# Minibinder substitutions against a GSKIP domain-containing protein

The target is a GSKIP domain-containing protein from Coemansia.

Target sequence: MAGFTNGKDVEHEFALELQEHQYGIRSFTTPKVLRGQQHALQVESQLTLLDDVVVQVELDKRGYTMTSTSAAHLATYLNQPFEALTSLLLAISPEFQQAMHKNLQSKLAALARSQGEPSASDPSN

Starting binder sequence: MKKEKKERLIKIVKKLFRQQIEEEEEKIERRAIRRGRKNYKRVIIEYVEFLIKIFYILLDYVYKVA

The predicted pose of the binder on its target:
């Protein structure tokens, strides 16, 4: 059970990261623990990027690593670990960069609305 | 009036930037603890560098509205 608890921690981390970045990912598979040697915990997920490029991403102690891609021009990033999913996505997906910008624009609009809601009755004296 | 609106919007953009950094720092720290890593400053710096590029785009958009 302790080994599965550790594997579930890595699985949960990957799932949380995917959920937080879903505005910039077309789809992803549920992260699944790959069981290899006892000491290697690896969780994998297949992502479809916004440009329909399909990549296989693994999470382990070294970080996030793209292990396969449907786009030949991304081969230079194969098997290079990134410490954060954001860093990997920024490196391989211009469409994710655009989606992040749109997401921040939406947050900016929401923040501006909350700041611009003064009371209609100003003069309480 | 146009100048005051720009300054207010720039202030809001800076607030959003700070909020995004603070949220990501908390997540990076939690993930580092979970993975047993203590060297996570580089991850934060990398995130901030990319976020700055995005906020330059947002700031440029704000200036062009004028």
């Amino acid at each position: 059970m302790a080994g599965f608890t550790n594997g579930k921690d890595v699985e949960h981390e990957f799932a949380l990261e995917l959920q937080e970045h879903q505005y910039g990912i077309r789809s992803f598979t549920t992260p699944k623990v790959l069981r290899g040697q006892q000491h290697a915990l690896q969780v994998e997920s297949q992502l479809t990027l916004l440009d329909d490029v399909v990549v296989q991403v693994e999470l382990d102690k070294r970080g996030y690593t793209m292990t396969s891609t449907s786009a030949a021009h991304l081969a230079t990033y194969l098997n290079q670990p990134f410490e954060a999913l954001t860093s990997l996505l920024l490196a391989i997906s211009p469409e994710f960069q655009q989606a992040m910008h749109k997401n921040l624009q939406s947050k900016l609009a929401a923040l501006a609305r909350s700041q611009g809601e003064p009371s209609a009755s100003d003069p309480s004296n | 009036m146009k100048k005051e609106k720009k300054e207010r919007l720039i202030k809001i953009v800076k607030k959003l930037f700070r909020q995004q950094i603070e949220e990501e720092e908390e997540k990076i720290e939690r993930r580092a603890i979970r993975r047993g890593r203590k060297n996570y400053k580089r991850v934060i710096i990398e995130y901030v560098e990319f976020l700055i590029k995005i906020f330059y785009i947002l700031l440029d958009y704000v200036y062009k509205v004028a």

All structures and outcomes here are computed rather than measured, with each effect judged by comparing predicted interfaces.

## The interface along binder helix 1

L16Q replaces a leucine in binder helix 1 that lies against target L104, K107 and L108. The mutant ranks worse than the starting design, which remains the parent sequence. It cannot be placed on the target with confidence, so its contacts are unknown. A polar amide is probably a poor partner for the target's leucines.

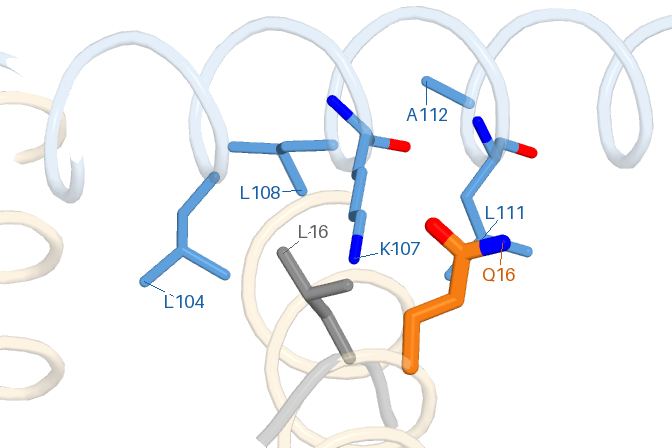
L16Q overlaid on the parent's pose, with the old side chain gray, the new one orange, and target L104, K107, L108, L111 and A112 blue. The close-ups each come from a single predicted structure, whose polar contacts are dashed; some don't hold up in repeat predictions, and the text doesn't count them.

R35M removes a binder arginine that forms a salt bridge with target E13 and a hydrogen bond to the backbone of target E83. The modelled interaction gets weaker, and no reliable pose emerges. Methionine is also long, but it lacks the charge and hydrogen-bond donors that this site likely needs.

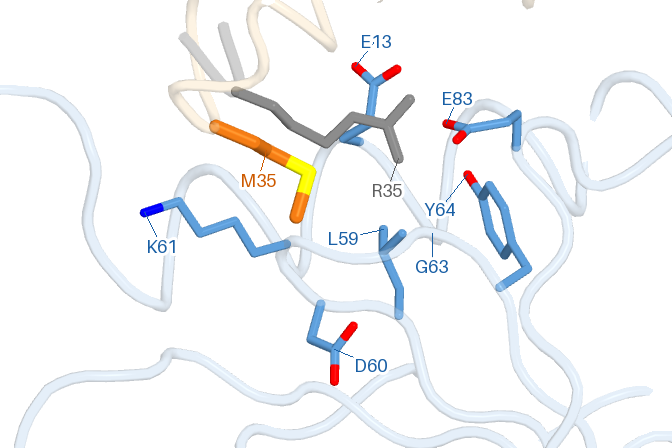
R35M among target E13, K61, G63 and E83.

E24I changes a helix 1 glutamate that only grazes target T86. The substitution is predicted to be harmful, leaving the binder's placement uncertain. So slight a contact does not explain the loss.

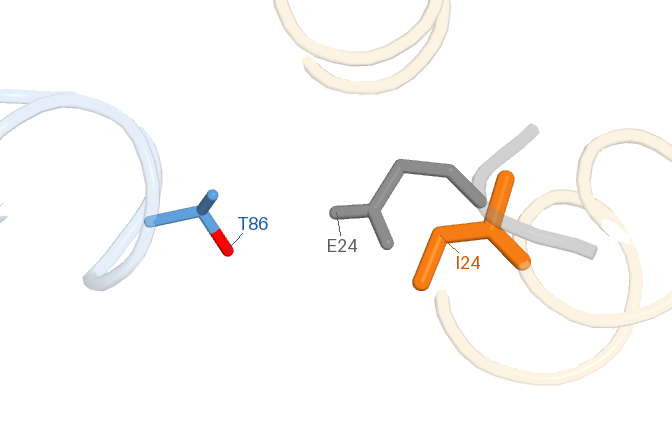
E24I beside target T86.

## Around the target's acidic patch, and the binder's N-terminus

V43A shortens a residue in binder helix 2 that rests on target E83. This mutant ranks better and becomes the parent sequence. The alanine only brushes target E83 and S87. Elsewhere, binder I28 now meets target A84 and binder R35 meets target G63, while binder F55 loses target L104. A smaller side chain may let this end of the binder settle closer.

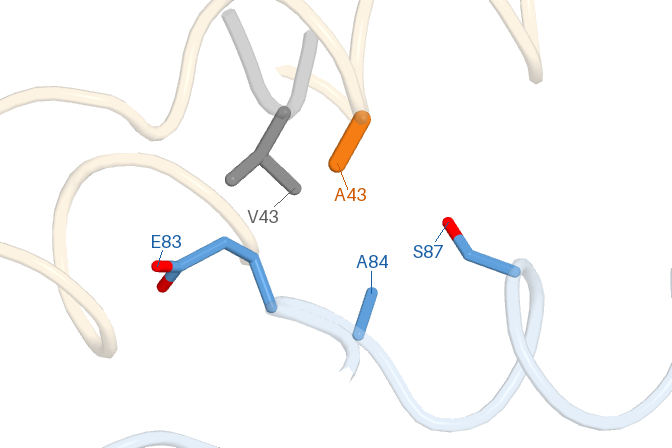
V43A with target E83, A84 and S87.

Y40I exchanges a helix 2 tyrosine that also leans on target E83. The result ranks worse than the parent sequence. Isoleucine makes no lasting target contact, and binder I28 parts from target A84. The ring's longer reach may help to seat this region.

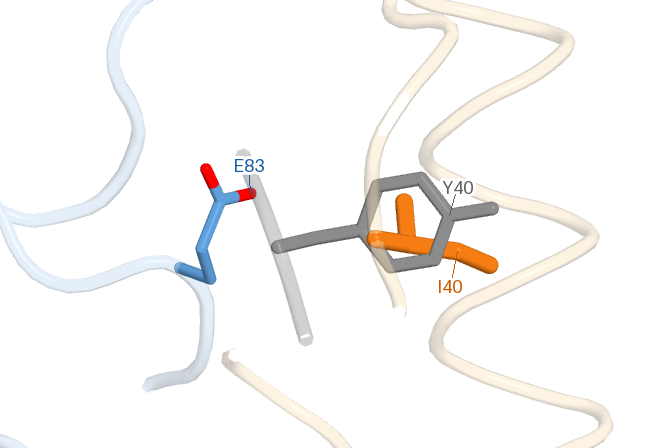
Y40I next to target E83.

K2T alters a lysine near the binder's N-terminus that has no consistent partner on the target. The ranking is about the same, and the substitution is not kept. Threonine has no partner either, which fits the outcome. Binder R34 gains backbone hydrogen bonds with target G3 and F4, without evident benefit.

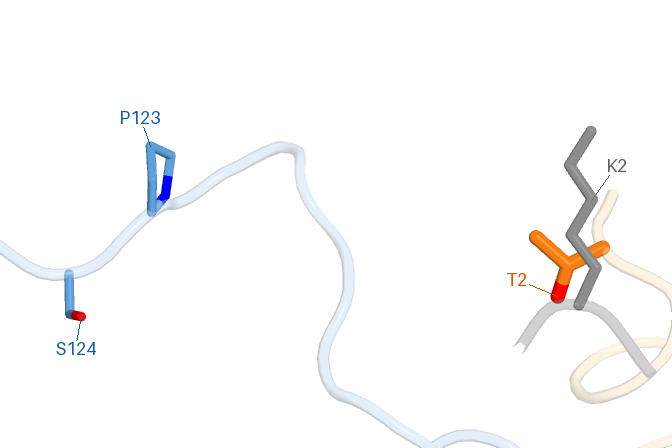
K2T with target P123 and S124.

R31K swaps a helix 1 arginine that lies against target E13 and E17 and forms salt bridges with both. Although the charge is conserved, the modelled interaction gets weaker and the pose becomes unreliable. Arginine's broad guanidinium group can probably span neighbouring carboxylates in a way that lysine's amine cannot.

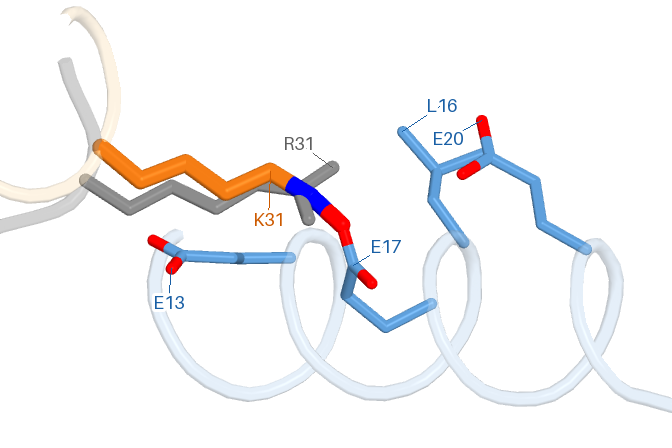
R31K facing target E13, L16, E17 and E20.

R35D reverses the charge of a binder arginine that, in this parent sequence, pairs with target E13 and E83, rests on target K61 and G63, and hydrogen-bonds to the E83 backbone. The mutant ranks far worse and has no dependable pose. Like methionine, aspartate cannot make those salt bridges. It is also short and likely repelled by the target's glutamates, which would account for the larger penalty.

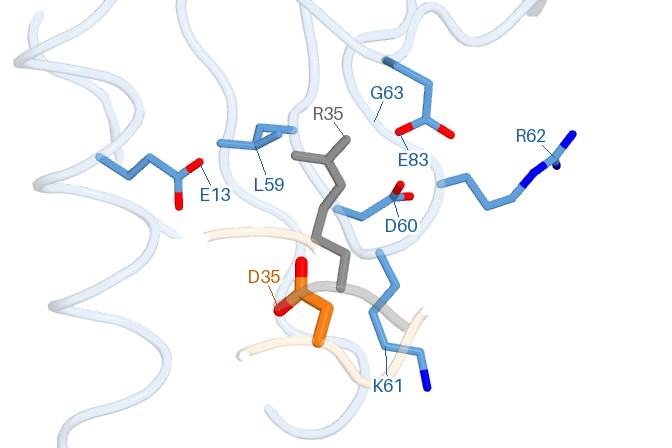
R35D among target E13, K61, R62, G63 and E83.

R42K changes a helix 2 arginine that makes no sustained contact with the target. It is predicted to be helpful and joins V43A in the parent sequence. The lysine also stays off the target, so the contacts offer no reason for the gain.

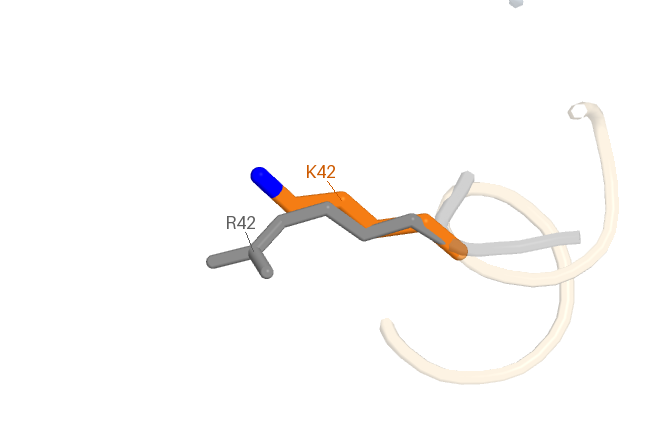
R42K, with no target residue near enough to show.

I28V trims the helix 1 isoleucine that sits against target A84. The modelled interaction gets weaker. Valine scarcely reaches A84, suggesting that isoleucine's extra carbon is needed to close the gap to this small target residue.

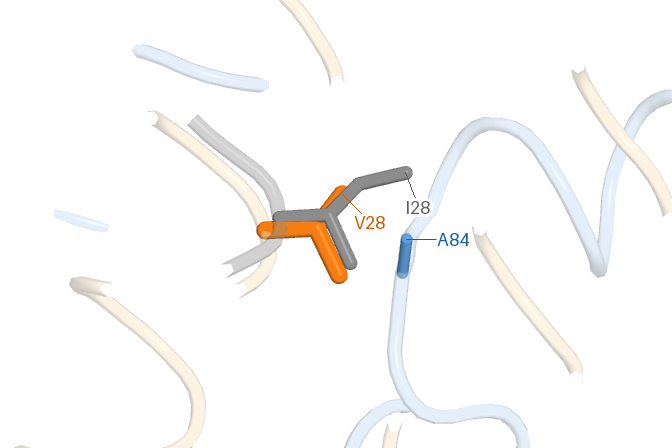
I28V opposite target A84.

## The target's leucine-rich helix and T86

R8F+Q20E+L58F alters both binder helices. In helix 1, R8 skims target A112, Q115 and G116, while Q20 lies on target L104 and hydrogen-bonds to target K107. In helix 2, L58 lightly touches target H101, Q105 and L108. The mutant ranks better, and all three substitutions enter the parent sequence.

Binder F8 lies across target A112 and Q115 through P118. Binder E20 retains target L104 and forms a salt bridge with target K107, and binder F58 fits against target H101, L104, Q105 and L108. Binder K15 also gains a hydrogen bond to target Q115. Fuller packing by the rings and the new charge pair are both plausible causes, but no single substitution can be credited.

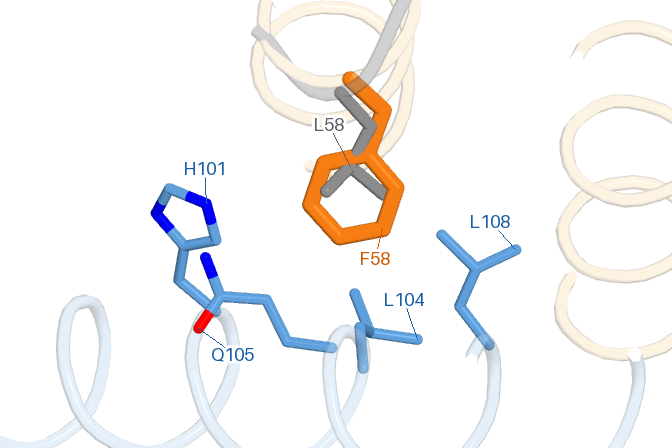
L58F against target H101, L104, Q105 and L108.

Y47I replaces a helix 2 tyrosine that contacts target T86 and M100. The modelled interaction gets stronger, so the substitution is carried forward. Isoleucine keeps only T86, and binder E24 loses a hydrogen bond to that threonine. However, binder R37 now meets target R62, and binder Y40 meets target E83. Less bulk at position 47 may allow a better fit against these target loops.

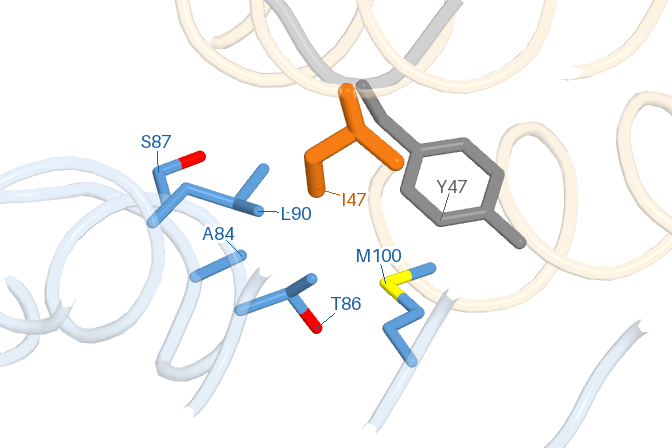
Y47I with target A84, T86, S87, L90 and M100.

E24H puts histidine in place of the binder glutamate, which now has only a glancing contact with target T86. It is predicted to be very harmful, and the binder's position is left in doubt. Both isoleucine and histidine do poorly here, so the negative charge may matter, though the direct contacts do not show why.

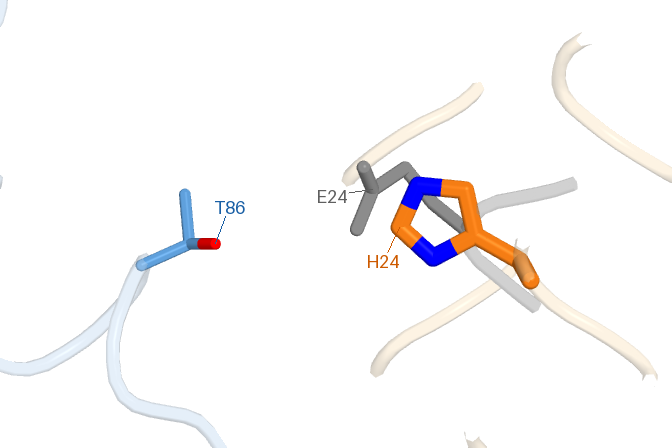
E24H beside target T86.

## The length of binder helix 1 and the face of helix 2

Q19L+K27E+R34E changes three residues of binder helix 1. Q19 grazes target L111, and K27 forms a salt bridge with target E20. R34 pairs with target E13 and rests on target F4, with which it shares a backbone hydrogen bond. This mutant ranks far worse and yields no trustworthy pose. The charge reversals likely turn attraction to the target's glutamates into repulsion, although their effects cannot be separated from each other or from Q19L.

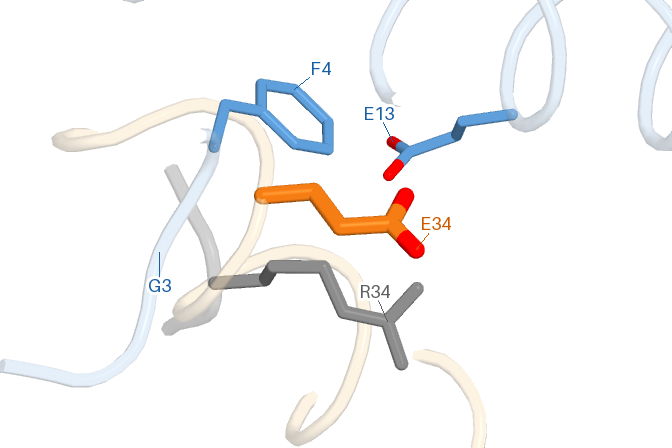
R34E overlaid on the parent's pose, with target G3, F4 and E13.

I33E adds a negative charge at a helix 1 position with no persistent target contact. It is predicted to be harmless but no real help, and the parent sequence stays as it is. The glutamate does not engage the target either, which may be why it is tolerated so close to the binder's interface arginines.

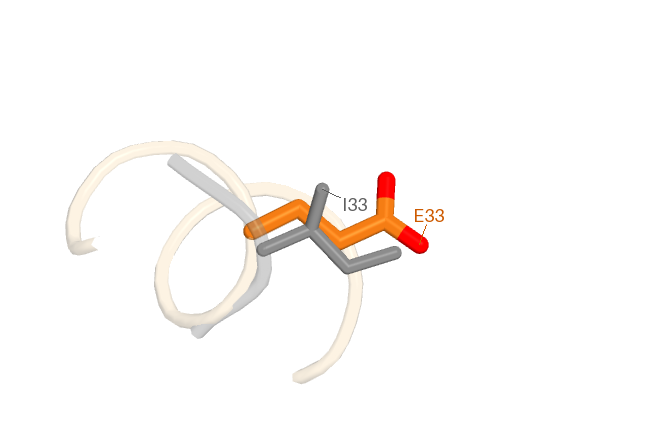
I33E, with no target residue within drawing range.

K5E reverses a charge early in helix 1, where the lysine has no regular hold on the target. The ranking hardly moves, and the substitution is left out. Glutamate likewise finds no partner, so the charge here seems unimportant. Binder R34 stops resting on target F4 at no apparent cost.

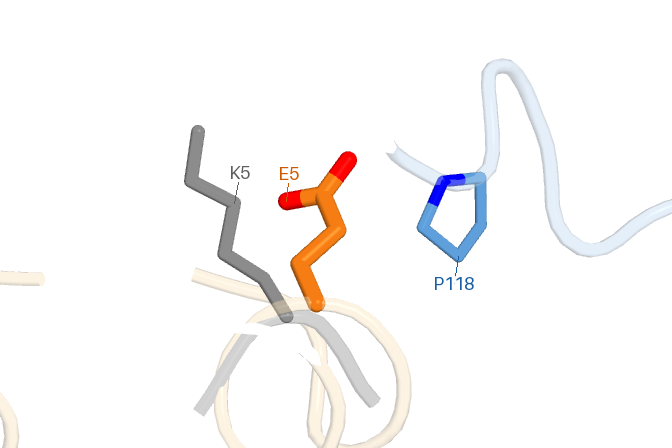
K5E near target P118.

F8L+K15E+A43H changes binder residues at both ends of the interface. F8 lies on target A112 and Q115, K15 on target L111, and A43 on target E83. The modelled interaction gets much weaker.

Binder L8 only just reaches target Q115, binder E15 has no stable contact, and binder I12 loses target L108. At the other end, binder H43 presses on target F82, E83 and S87 and hydrogen-bonds to the E83 backbone, while binder R37 gains target K61. The packing lost along helix 1 may outweigh these additions. Histidine may also crowd a site where alanine outranks valine, but its effect is not isolated.

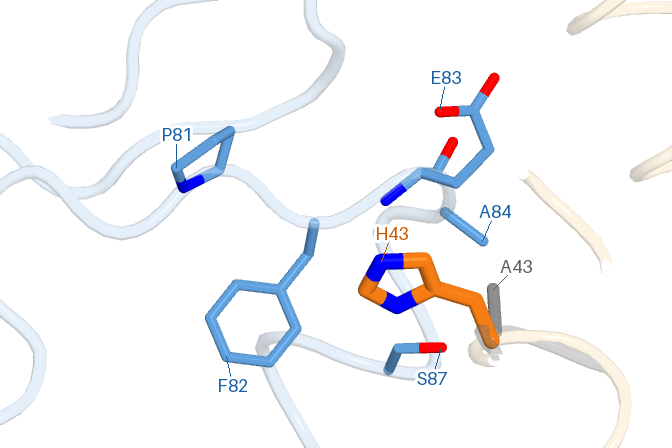
A43H with target P81, F82, E83, A84 and S87.

I54Y enlarges a helix 2 residue that sits against target H101 and L104. The mutant ranks worse and is not kept. Tyrosine preserves both contacts and adds a hydrogen bond to the backbone of target Q97. Meanwhile, binder I57, R34 and R35 lose their packing against target H101, F4 and K61, respectively. The larger ring may shift the binder enough to cost more than the hydrogen bond returns.

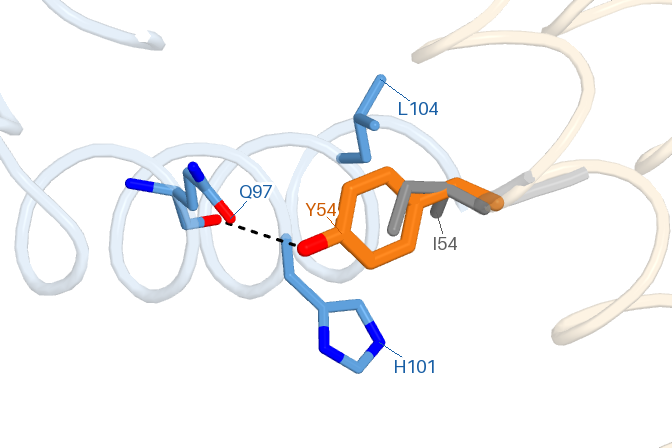
I54Y against target Q97, H101 and L104.

## The whole interface

The best design carries R8F+Q20E+R42K+V43A+Y47I+L58F. It ranks far better than the starting design, and its interface is predicted with confidence.

Final binder sequence: MKKEKKEFLIKIVKKLFRQEIEEEEEKIERRAIRRGRKNYKKAIIEIVEFLIKIFYIFLDYVYKVA

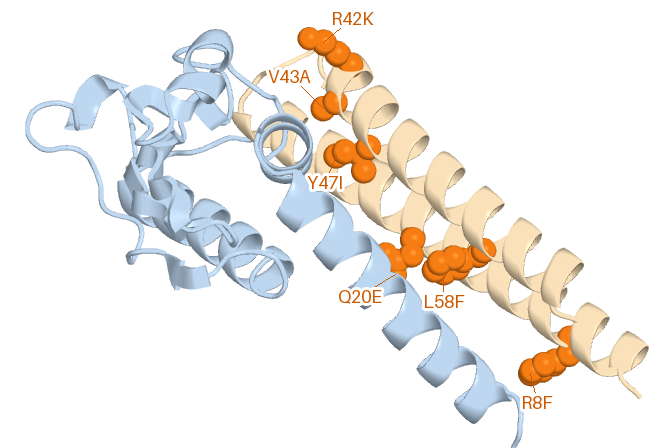
The final complex, with the target pale blue, the binder pale orange, and side chains that differ from the start as orange spheres.

The predictions favor a binder that covers the target's leucine-rich helix with nonpolar side chains. Binder I12, V13, L16 and F17 together cover target L104, L108 and L111, while binder F50, L51, I54 and I57 cover target L90, M100 and H101. Phenylalanines at binder positions 8 and 58 and a glutamate at 20, facing target K107, are favored as a set.

Opposite target E13, E17, E20 and E83, the predictions favor positive charge, supplied by binder K27, R31, R34, R35 and R37. The clearest evidence is for arginine at 35 and at 31, where even lysine falls short. Near target E83, A84 and T86, size appears to matter: the preferred binder residues are a small alanine at 43, isoleucine at 28 and 47, and tyrosine at 40. Binder E24 and K42 are also favored, for reasons the contacts leave open.

The predictions argue against a polar residue at binder position 16, acidic residues facing the target's glutamates, shorter side chains at 28 or 40, and a bulky tyrosine at 54.